Shaping a nanobody against DsrD

A protein surface that mixes charged and greasy side chains poses a chemical problem: a binder must cover the hydrocarbon without stripping water from charges that it cannot pair. The site on the bacterial protein DsrD was of this kind, with helices carrying glutamate and lysine beside leucine, valine and methionine, and with basic and acidic loops nearby. The structures and binding effects described here all came from computation, not measurement.

The target sequence was: MGTPTVDQVAEAMLELVTVTKGKKNLKAPDLKKAMFEKFGEENIDKKMCKLAIRQLIDGGQCIYSYFGGSYITLPPEEGEEG

The starting nanobody was: QLQLVESGGGLVQAGGSLRLSCTASGSIFVAGWFRQGPGKEREFVASIGKSGGFTYYADSVKGRFTISRDNAKNTLYLQMNSLKSEDTAVYYCAAIALYSRSFRYLHWGKGTRVTVSS

This is the structural model for those sequences.
């Protein structure tokens, strides 16, 4: 278990968002809490989680949905925006 | 092409247990179980992430069903306990392939039938 990289945290966040897609709305605090539980509070901090979320958003793997930053979710498929 | 094969379905008394298995021909990013009851639309049952640490359950099965996976065998499991007649359905294994660009369940098995008698 040791200290994860930002890339590893981002992959875990993407995994969680994908597992719950369409079933649960996840906010940034929800993702951070899940990462602290996964990696251990001693091995991860809030800055690392913020960087991981930023990486997912900037890289297009996730988007903010509903009211500008309320939820972090997968990008819509073509035809879902309707 | 990723292939999924379910097994373990059958007839069981209410209150009983069954374990379903799903063997995949390749690596999976996220996997799930879905079911379709008589005269109903297909519904989500449970999902599990690549590492096995993230799981999610439909409210109707939470506490009774447990999803798990063995990545070395590319096998997904659903342990179903305290079965009820409303759990009667064809159960489908579904997956998002490990290197897929689409985060949709595009790979489905043919299903295994579970019948819960009272």
């Amino acid at each position: 278990m040791g200290t994860p990289t930002v890339d590893q945290v981002a992959e875990a966040m993407l995994e969680l968002v994908t597992v719950t897609k369409g079933k649960k709305n996840l906010k940034a605090p929800d993702l951070k809490k899940a990462m602290f539980e996964k990696f251990g509070e001693e091995n991860i901090d809030k800055k690392m989680c913020k960087l991981a979320i930023r990486q997912l958003i900037d890289g297009g793997q996730c988007i903010y949905s509903y009211f500008g930053g309320s939820y972090i979710t997968l990008p819509p498929e073509e035809g879902e925006e309707g | 092409q990723l292939q999924l094969v379910e097994s373990g379905g059958g007839l069981v008394q209410a209150g009983g247990s069954l374990r379903l298995s799903c063997t995949a021909s390749g690596s999976i990013f996220v996997a799930g179980w879905f079911r379709q009851g008589p005269g109903k639309e297909r519904e989500f049952v449970a999902s599990i992430g690549k590492s096995g640490g993230f799981t999610y359950y439909a409210d109707s099965v939470k506490g009774r069903f447990t999803i798990s996976r063995d990545n070395a065998k590319n096998t997904l499991y659903l342990q179903m306990n305290s079965l009820k007649s409303e759990d009667t359905a064809v159960y489908y294994c579904a997956a998002i392939a490990l290197y897929s660009r689409s985060f949709r369940y595009l790979h489905w098995g043919k299903g295994t039938r579970v019948t819960v008698s009272s």

Numbering ran sequentially along each chain, without an antibody scheme. In the binder's first recognition loop, CDR1, Phe29 and Val30 lay against the target helix that included Leu14 through Val19. From CDR2, Lys50 and Ser51 met that helix's glutamates and Phe54 reached across to a second helix, while Tyr56, just past the loop, rested by target Lys23. CDR3 brought Ser102, Phe103 and Arg104 to the region of target Leu74 and Glu77. Each mutant was made from the best design so far, the incumbent, and ranked against it.

The G49L/Y56Q mutant was predicted to bind far more weakly than the starting design, which remained the incumbent. Binder Gly49 had only grazed target Glu15 and Val19, whereas Tyr56 had lain against target Thr20, Lys23 and Lys24 and hydrogen-bonded to the Lys23 backbone. The mutant could not be placed reliably on the target. Crowding by leucine and loss of the aromatic ring were both plausible causes.

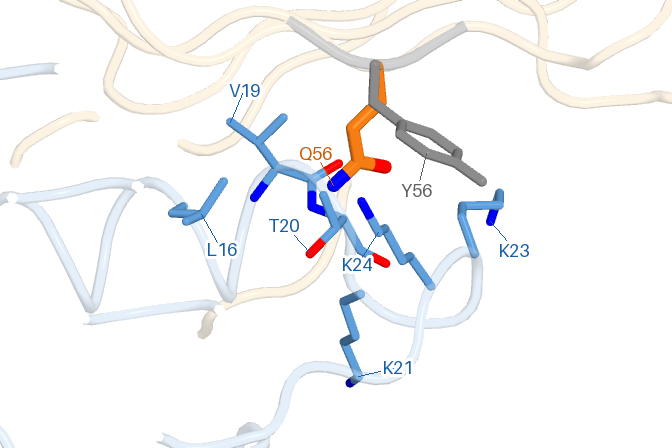
Y56Q is overlaid on the earlier pose near target Thr20, Lys23 and Lys24, with the old side chain gray, the new one orange and target residues blue. In every panel, a dashed line is a polar contact in that particular model; the text counts only contacts that most of the models share.

The G49H mutant lost much of its predicted affinity and was set aside. Here the CDR2 glycine alone was replaced, and again no dependable complex emerged. Its faint contact with target Glu15 and Val19 probably concealed a need for an empty space, or for a backbone shape that glycine adopts easily. A residue can matter while touching very little.

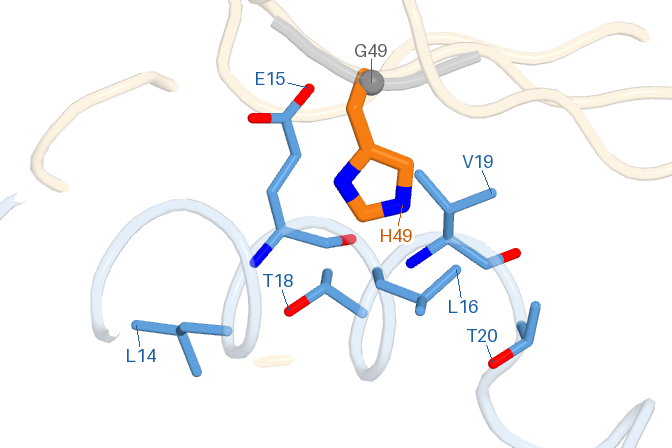
G49H is overlaid on the earlier pose beside target Glu15 and Val19.

G52A, within CDR2, strongly favored modelled binding and gave a new incumbent. Glycine had made no lasting contact, but alanine nestled against target Ala12 and used its backbone to hydrogen-bond with target Glu15 and Lys38. The backbone of binder Gly53 also gained a bond to Glu15, while that of Lys50 lost one. The methyl group probably filled a small gap and steadied the loop in a shape suited to the helix.

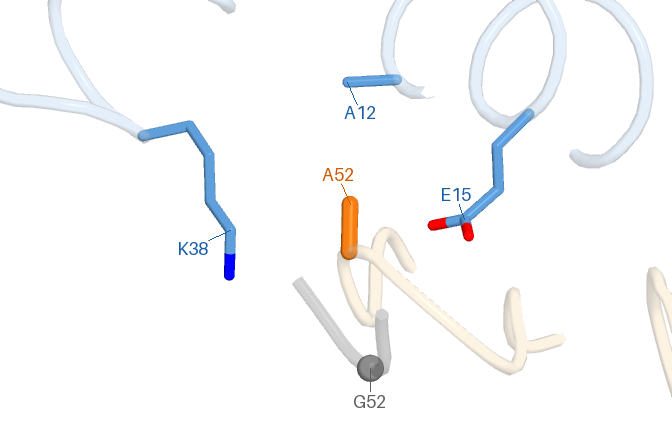
G52A appears with target Ala12, Glu15 and Lys38, the old binder overlaid on the new pose.

The V30I swap sharply reduced computed affinity, so valine stayed. Binder Val30 had rested on target Thr18 and Val19; isoleucine kept both and reached Glu15 too. Binder Lys50 and Ser51 even gained hydrogen bonds, to target Glu15 and Glu11 respectively. These contacts did not explain the loss, although the extra carbon may have strained an already snug fit.

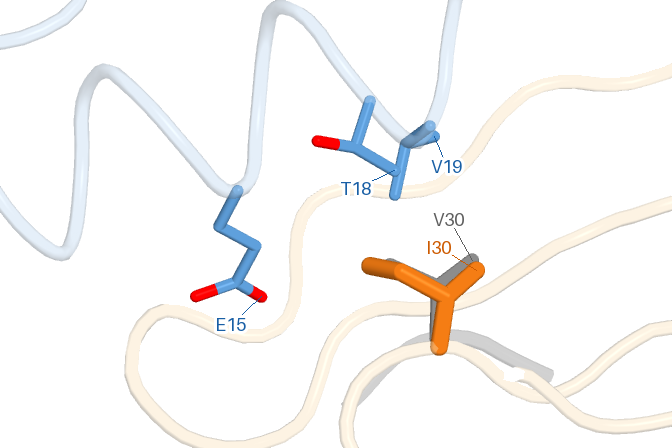
V30I is shown against target Glu15, Thr18 and Val19.

Per the model, F29L/A52G probably impaired recognition of the target severely, and the incumbent stood. Binder Phe29 had covered target Leu14, Glu15 and Thr18, but leucine reached only Thr18. Returning to Gly52 gave up the alanine's hold on target Ala12 and Lys38, and hydrogen bonds to Glu15 shifted from binder Gly53 and Phe54 to Lys50 and Ser51. Undoing G52A could have accounted for much of the loss, leaving the cost of F29L uncertain.

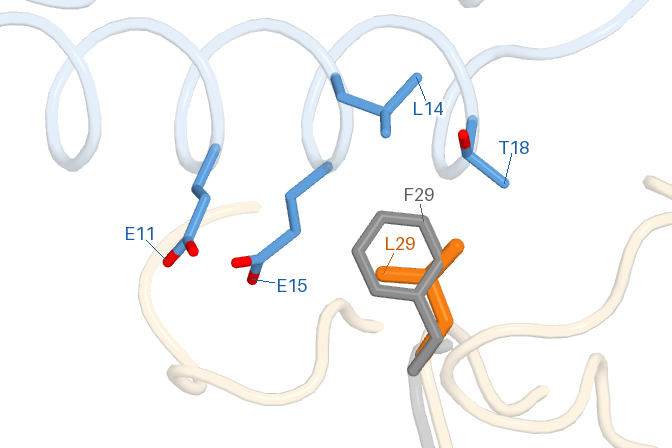
F29L is shown with target Leu14, Glu15 and Thr18.

Predicted affinity for A52R was badly compromised, and alanine was retained. Where the binder's methyl group had fitted against target Ala12, arginine yielded no trustworthy bound arrangement. Target Glu15 might have seemed an inviting partner for a positive charge, but the long side chain probably lacked room, and target Lys38 could have repelled it.

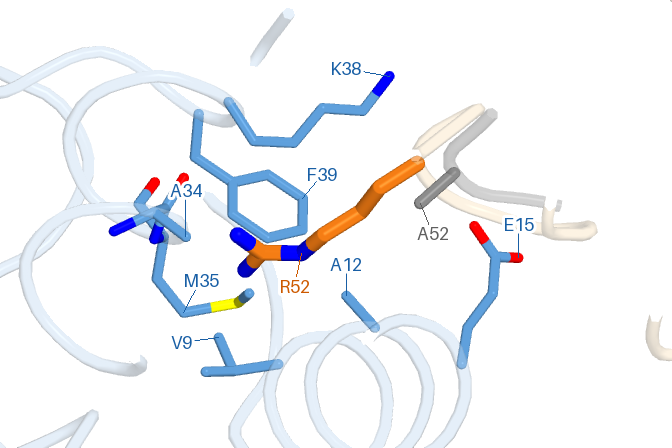
A52R is overlaid on the earlier pose among target Ala12, Glu15, Met35 and Lys38.

Set against the incumbent, the S51I/L98R mutant was predicted to bind more tightly, and both swaps were carried forward. Binder Ile51 kept the serine's backbone bond to target Glu15 and added packing against Glu11. In CDR3, Leu98 had lacked a steady partner, whereas arginine formed a salt bridge with that same Glu11. Binder Lys50 also regained its backbone bond to Glu15. A glutamate offers both a hydrocarbon stem and a charged tip, so either swap, or both, could have helped.

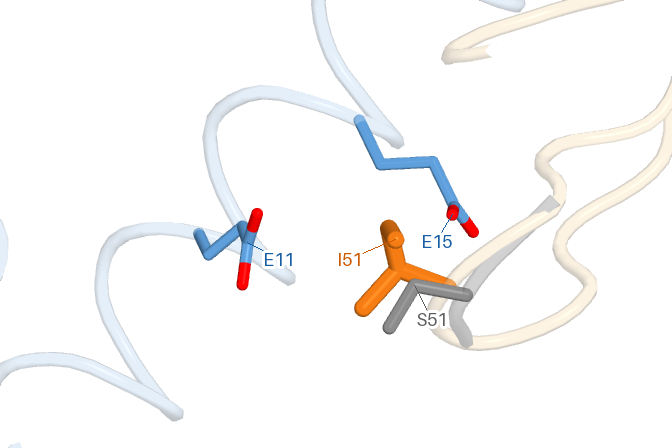
S51I appears beside target Glu11 and Glu15.

The V30T/Y56R mutant lost a great deal of affinity in the model and was dropped. Binder Val30 had touched target Thr18 and Val19, and Tyr56 had spread over Val19, Thr20, Lys23 and Lys24; afterward, the binder's placement was uncertain. Threonine put a hydroxyl where a methyl had been, and arginine brought positive charge toward the target's lysines. Either could have been costly.

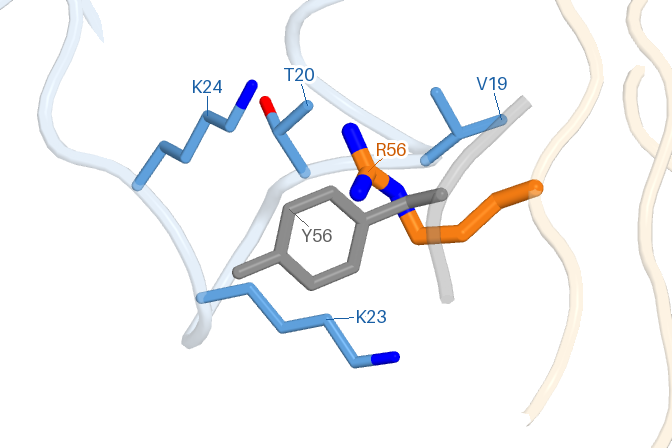
Y56R is shown with target Val19, Thr20, Lys23 and Lys24.

F54Y, in CDR2, disfavored predicted binding, so phenylalanine remained. The binder's ring had sat among target Ala12, Leu16, Ala34, Met35 and Lys38. Tyrosine preserved the backbone bond to target Glu15 but lost touch with Ala34 and Lys38. This largely nonpolar recess probably could not house the added hydroxyl without shifting the ring.

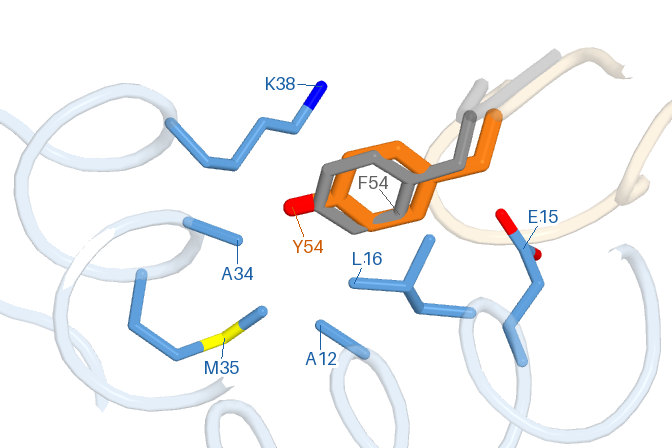
F54Y appears among target Ala12, Leu16, Ala34, Met35 and Lys38.

The G49D swap greatly reduced expected affinity and was not kept. The binder glycine's light touch on target Glu15 and Val19 gave way to a complex that could not be modelled with confidence. Repulsion from Glu15 may have contributed, but histidine had also fared badly here, so limited room or backbone geometry was the more general explanation.

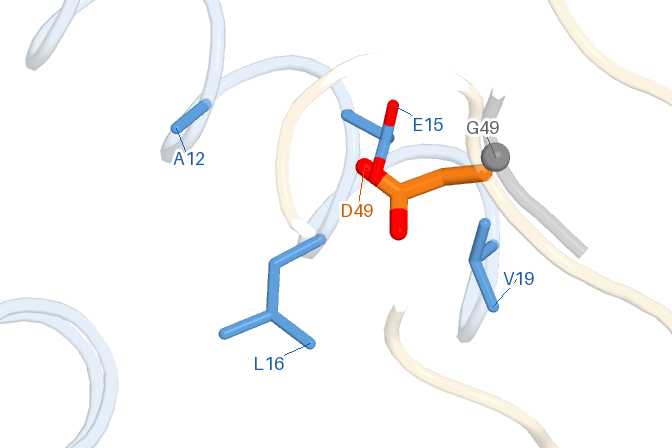
G49D is overlaid on the earlier pose near target Glu15, Leu16 and Val19.

According to the model, K50W probably enhanced recognition of the target, and this mutant became the incumbent. At this CDR2 position, lysine and tryptophan made the same backbone hydrogen bond to target Glu15, so the contacts left the gain unexplained. The lysine's salt bridge to target Glu11, present in the starting design, had already gone before this swap.

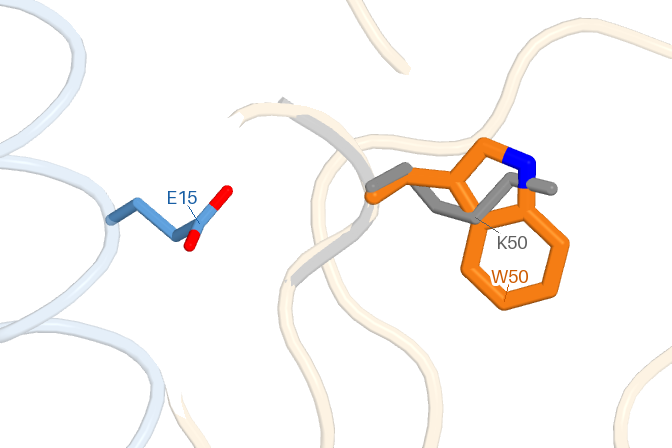
K50W is shown beside target Glu15.

The I96F/R104G mutant lost predicted affinity, and neither CDR3 swap was retained. Binder Phe96 settled on target Thr18, which isoleucine had only brushed. Binder Arg104 had formed salt bridges with target Glu77 and Glu80 and bonded to the Glu78 backbone, whereas glycine scarcely reached Glu77. The bond from binder Ser102 to Glu77 disappeared too, as did some packing by Ala52 and Tyr56. A looser hold on the acidic loop was a reasonable explanation, though the bulkier Phe96 could not be excluded.

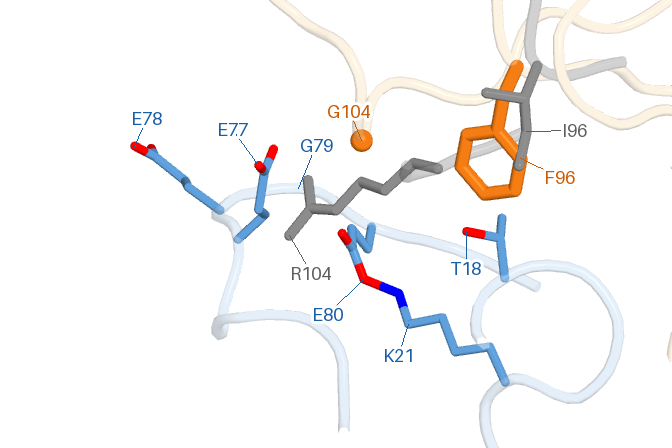
I96F/R104G appears with target Thr18, Glu77, Glu78 and Glu80.

R104N, within CDR3, had a roughly neutral influence on modelled binding, and the incumbent kept its arginine. Asparagine gave up the salt bridges but hydrogen-bonded to target Lys21 and Glu77, while binder Phe103 gained contact with target Thr18. Positive charge therefore seemed dispensable here. Exposed salt bridges compete with water, and a neutral polar group can sometimes serve equally well.

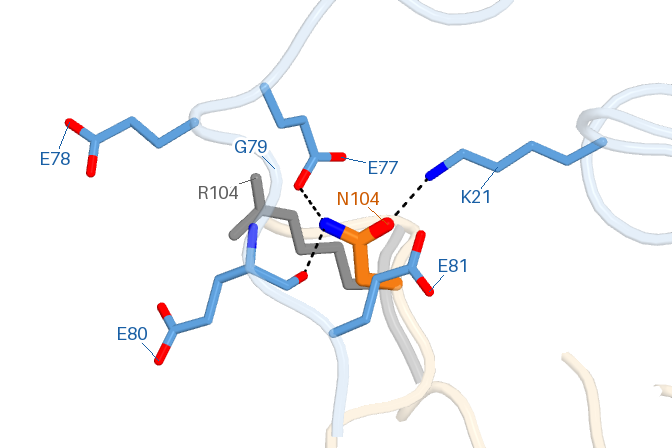
R104N is shown near target Lys21, Glu77 and Glu80.

The A52S swap was about neutral for computed affinity, so alanine stayed. Serine kept the backbone bonds to target Glu15 and Lys38, lay against both and against Ala12, and added a side-chain hydrogen bond to Glu15. Binder Arg98 gained a salt bridge to that glutamate, but Gly53 and Phe54 lost their backbone bonds to it. Serine was apparently small enough to fit, with gains and losses roughly cancelling.

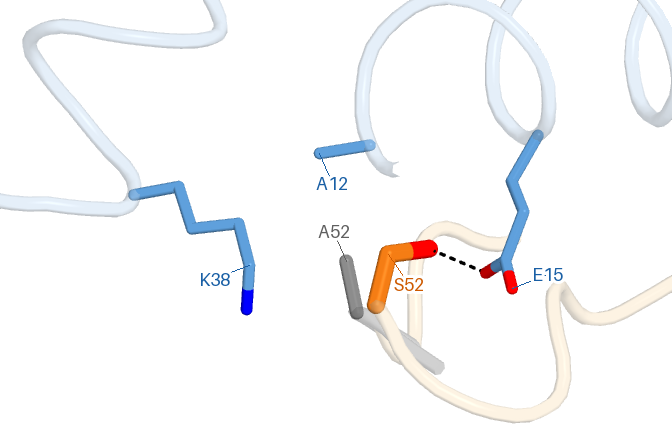
A52S appears with target Ala12, Glu15 and Lys38.

Per the model, Y56F probably left recognition of the target intact, and the incumbent was unchanged. Phenylalanine covered target Val19, Thr20, Lys23 and Lys24 just as the binder's tyrosine had. This suggested that the ring did the work and the hydroxyl added little. The same hydroxyl had been costly at binder position 54, a reminder that surroundings decide whether a swap is conservative.

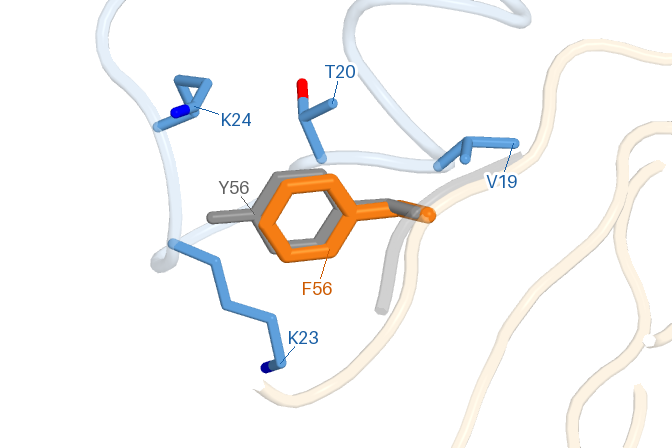
Y56F is shown against target Val19, Thr20, Lys23 and Lys24.

For S102L, predicted affinity was compromised, and serine was retained. In CDR3, Ser102 had hydrogen-bonded to target Glu77, which leucine could only lean against. Binder Arg104 also lost its bond to the target Glu78 backbone. Covering a carboxylate with hydrocarbon while removing its partner was the likely cost.

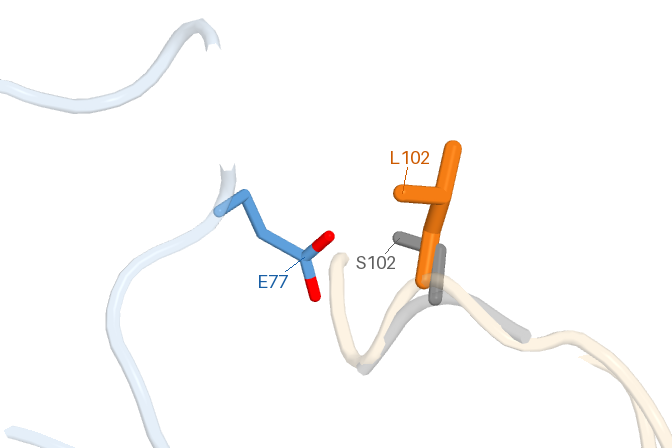
S102L appears beside target Glu77.

Compared with the incumbent, the G49P/R104Y mutant was predicted to bind far more weakly and was discarded. Binder Gly49 had skimmed the target helix and Arg104 had engaged the acidic loop, but the mutant had no reliable placement from which to read new contacts. Proline's rigid backbone was the likelier culprit, given the other swaps of Gly49, although the tyrosine's effect was not separated from it.

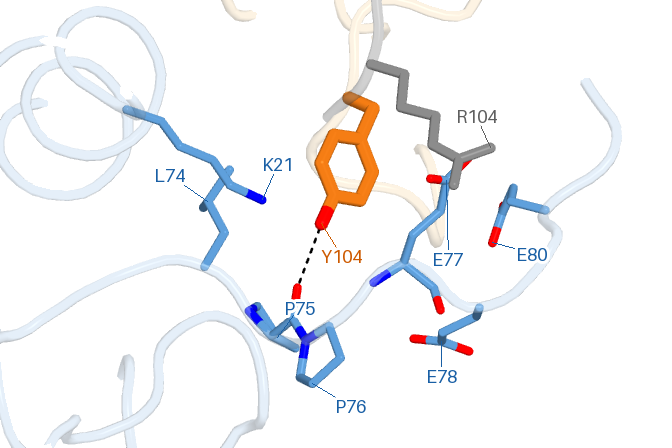
R104Y is overlaid on the earlier pose near target Lys21, Glu77, Glu78 and Glu80.

The A52L/F54L mutant lost much of its computed affinity, and the incumbent held. Binder Leu52 pressed against target Ala12, Glu15 and Lys38 but lacked the alanine's backbone bond to Lys38. Binder Leu54 touched only target Glu15 and Leu16, surrendering the ring's contacts with Ala12, Ala34, Met35 and Lys38. Binder Trp50 also lost its backbone bond to Glu15. One position may have been overfilled and the other underfilled, with their shares of the loss unknown.

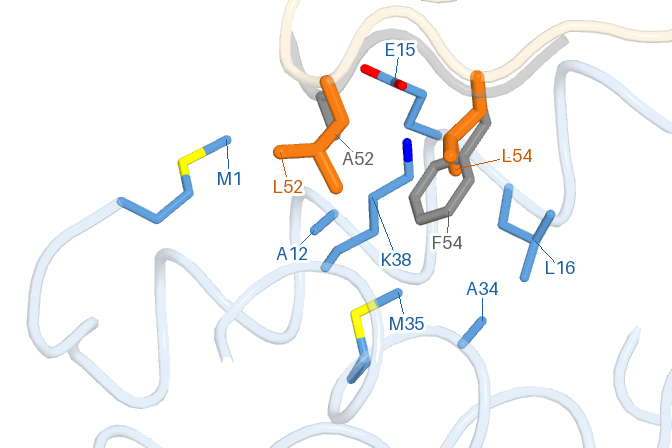
A52L/F54L is shown among target Ala12, Glu15, Leu16, Met35 and Lys38.

The best design of the series carried K50W/S51I/G52A/L98R. It ranked far above the start, and its interface was predicted with confidence.

Its sequence was: QLQLVESGGGLVQAGGSLRLSCTASGSIFVAGWFRQGPGKEREFVASIGWIAGFTYYADSVKGRFTISRDNAKNTLYLQMNSLKSEDTAVYYCAAIARYSRSFRYLHWGKGTRVTVSS

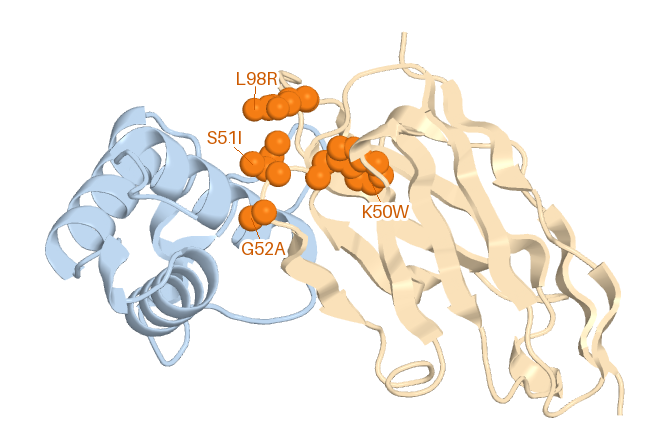
The whole final complex shows the target in pale blue, the binder in pale orange and side chains that differ from the start as orange spheres.

Overall, the predictions favored a binder whose CDR2 backbone, from position 50 through 54, hydrogen-bonded to target Glu15. That arrangement went with glycine at 49, a small alanine or serine at 52, and phenylalanine at 54 spanning the target's helices. Tryptophan was preferred to lysine at 50 for unclear reasons, and Ile51 and Arg98 were favored as a pair around target Glu11.

Around this core, the favored binder kept Phe29 and Val30 on the helix and an aromatic ring, tyrosine or phenylalanine, at 56. The target's acidic loop was best met by polar partners: serine at binder position 102, and arginine or asparagine at 104. Binder Phe44, Ser47 and Phe103 also made contacts but were never varied. The predictions argued against replacing Gly49, putting a long side chain at 52, enlarging Val30, adding a hydroxyl at 54, or trading the hydrogen bond at 102 for hydrocarbon.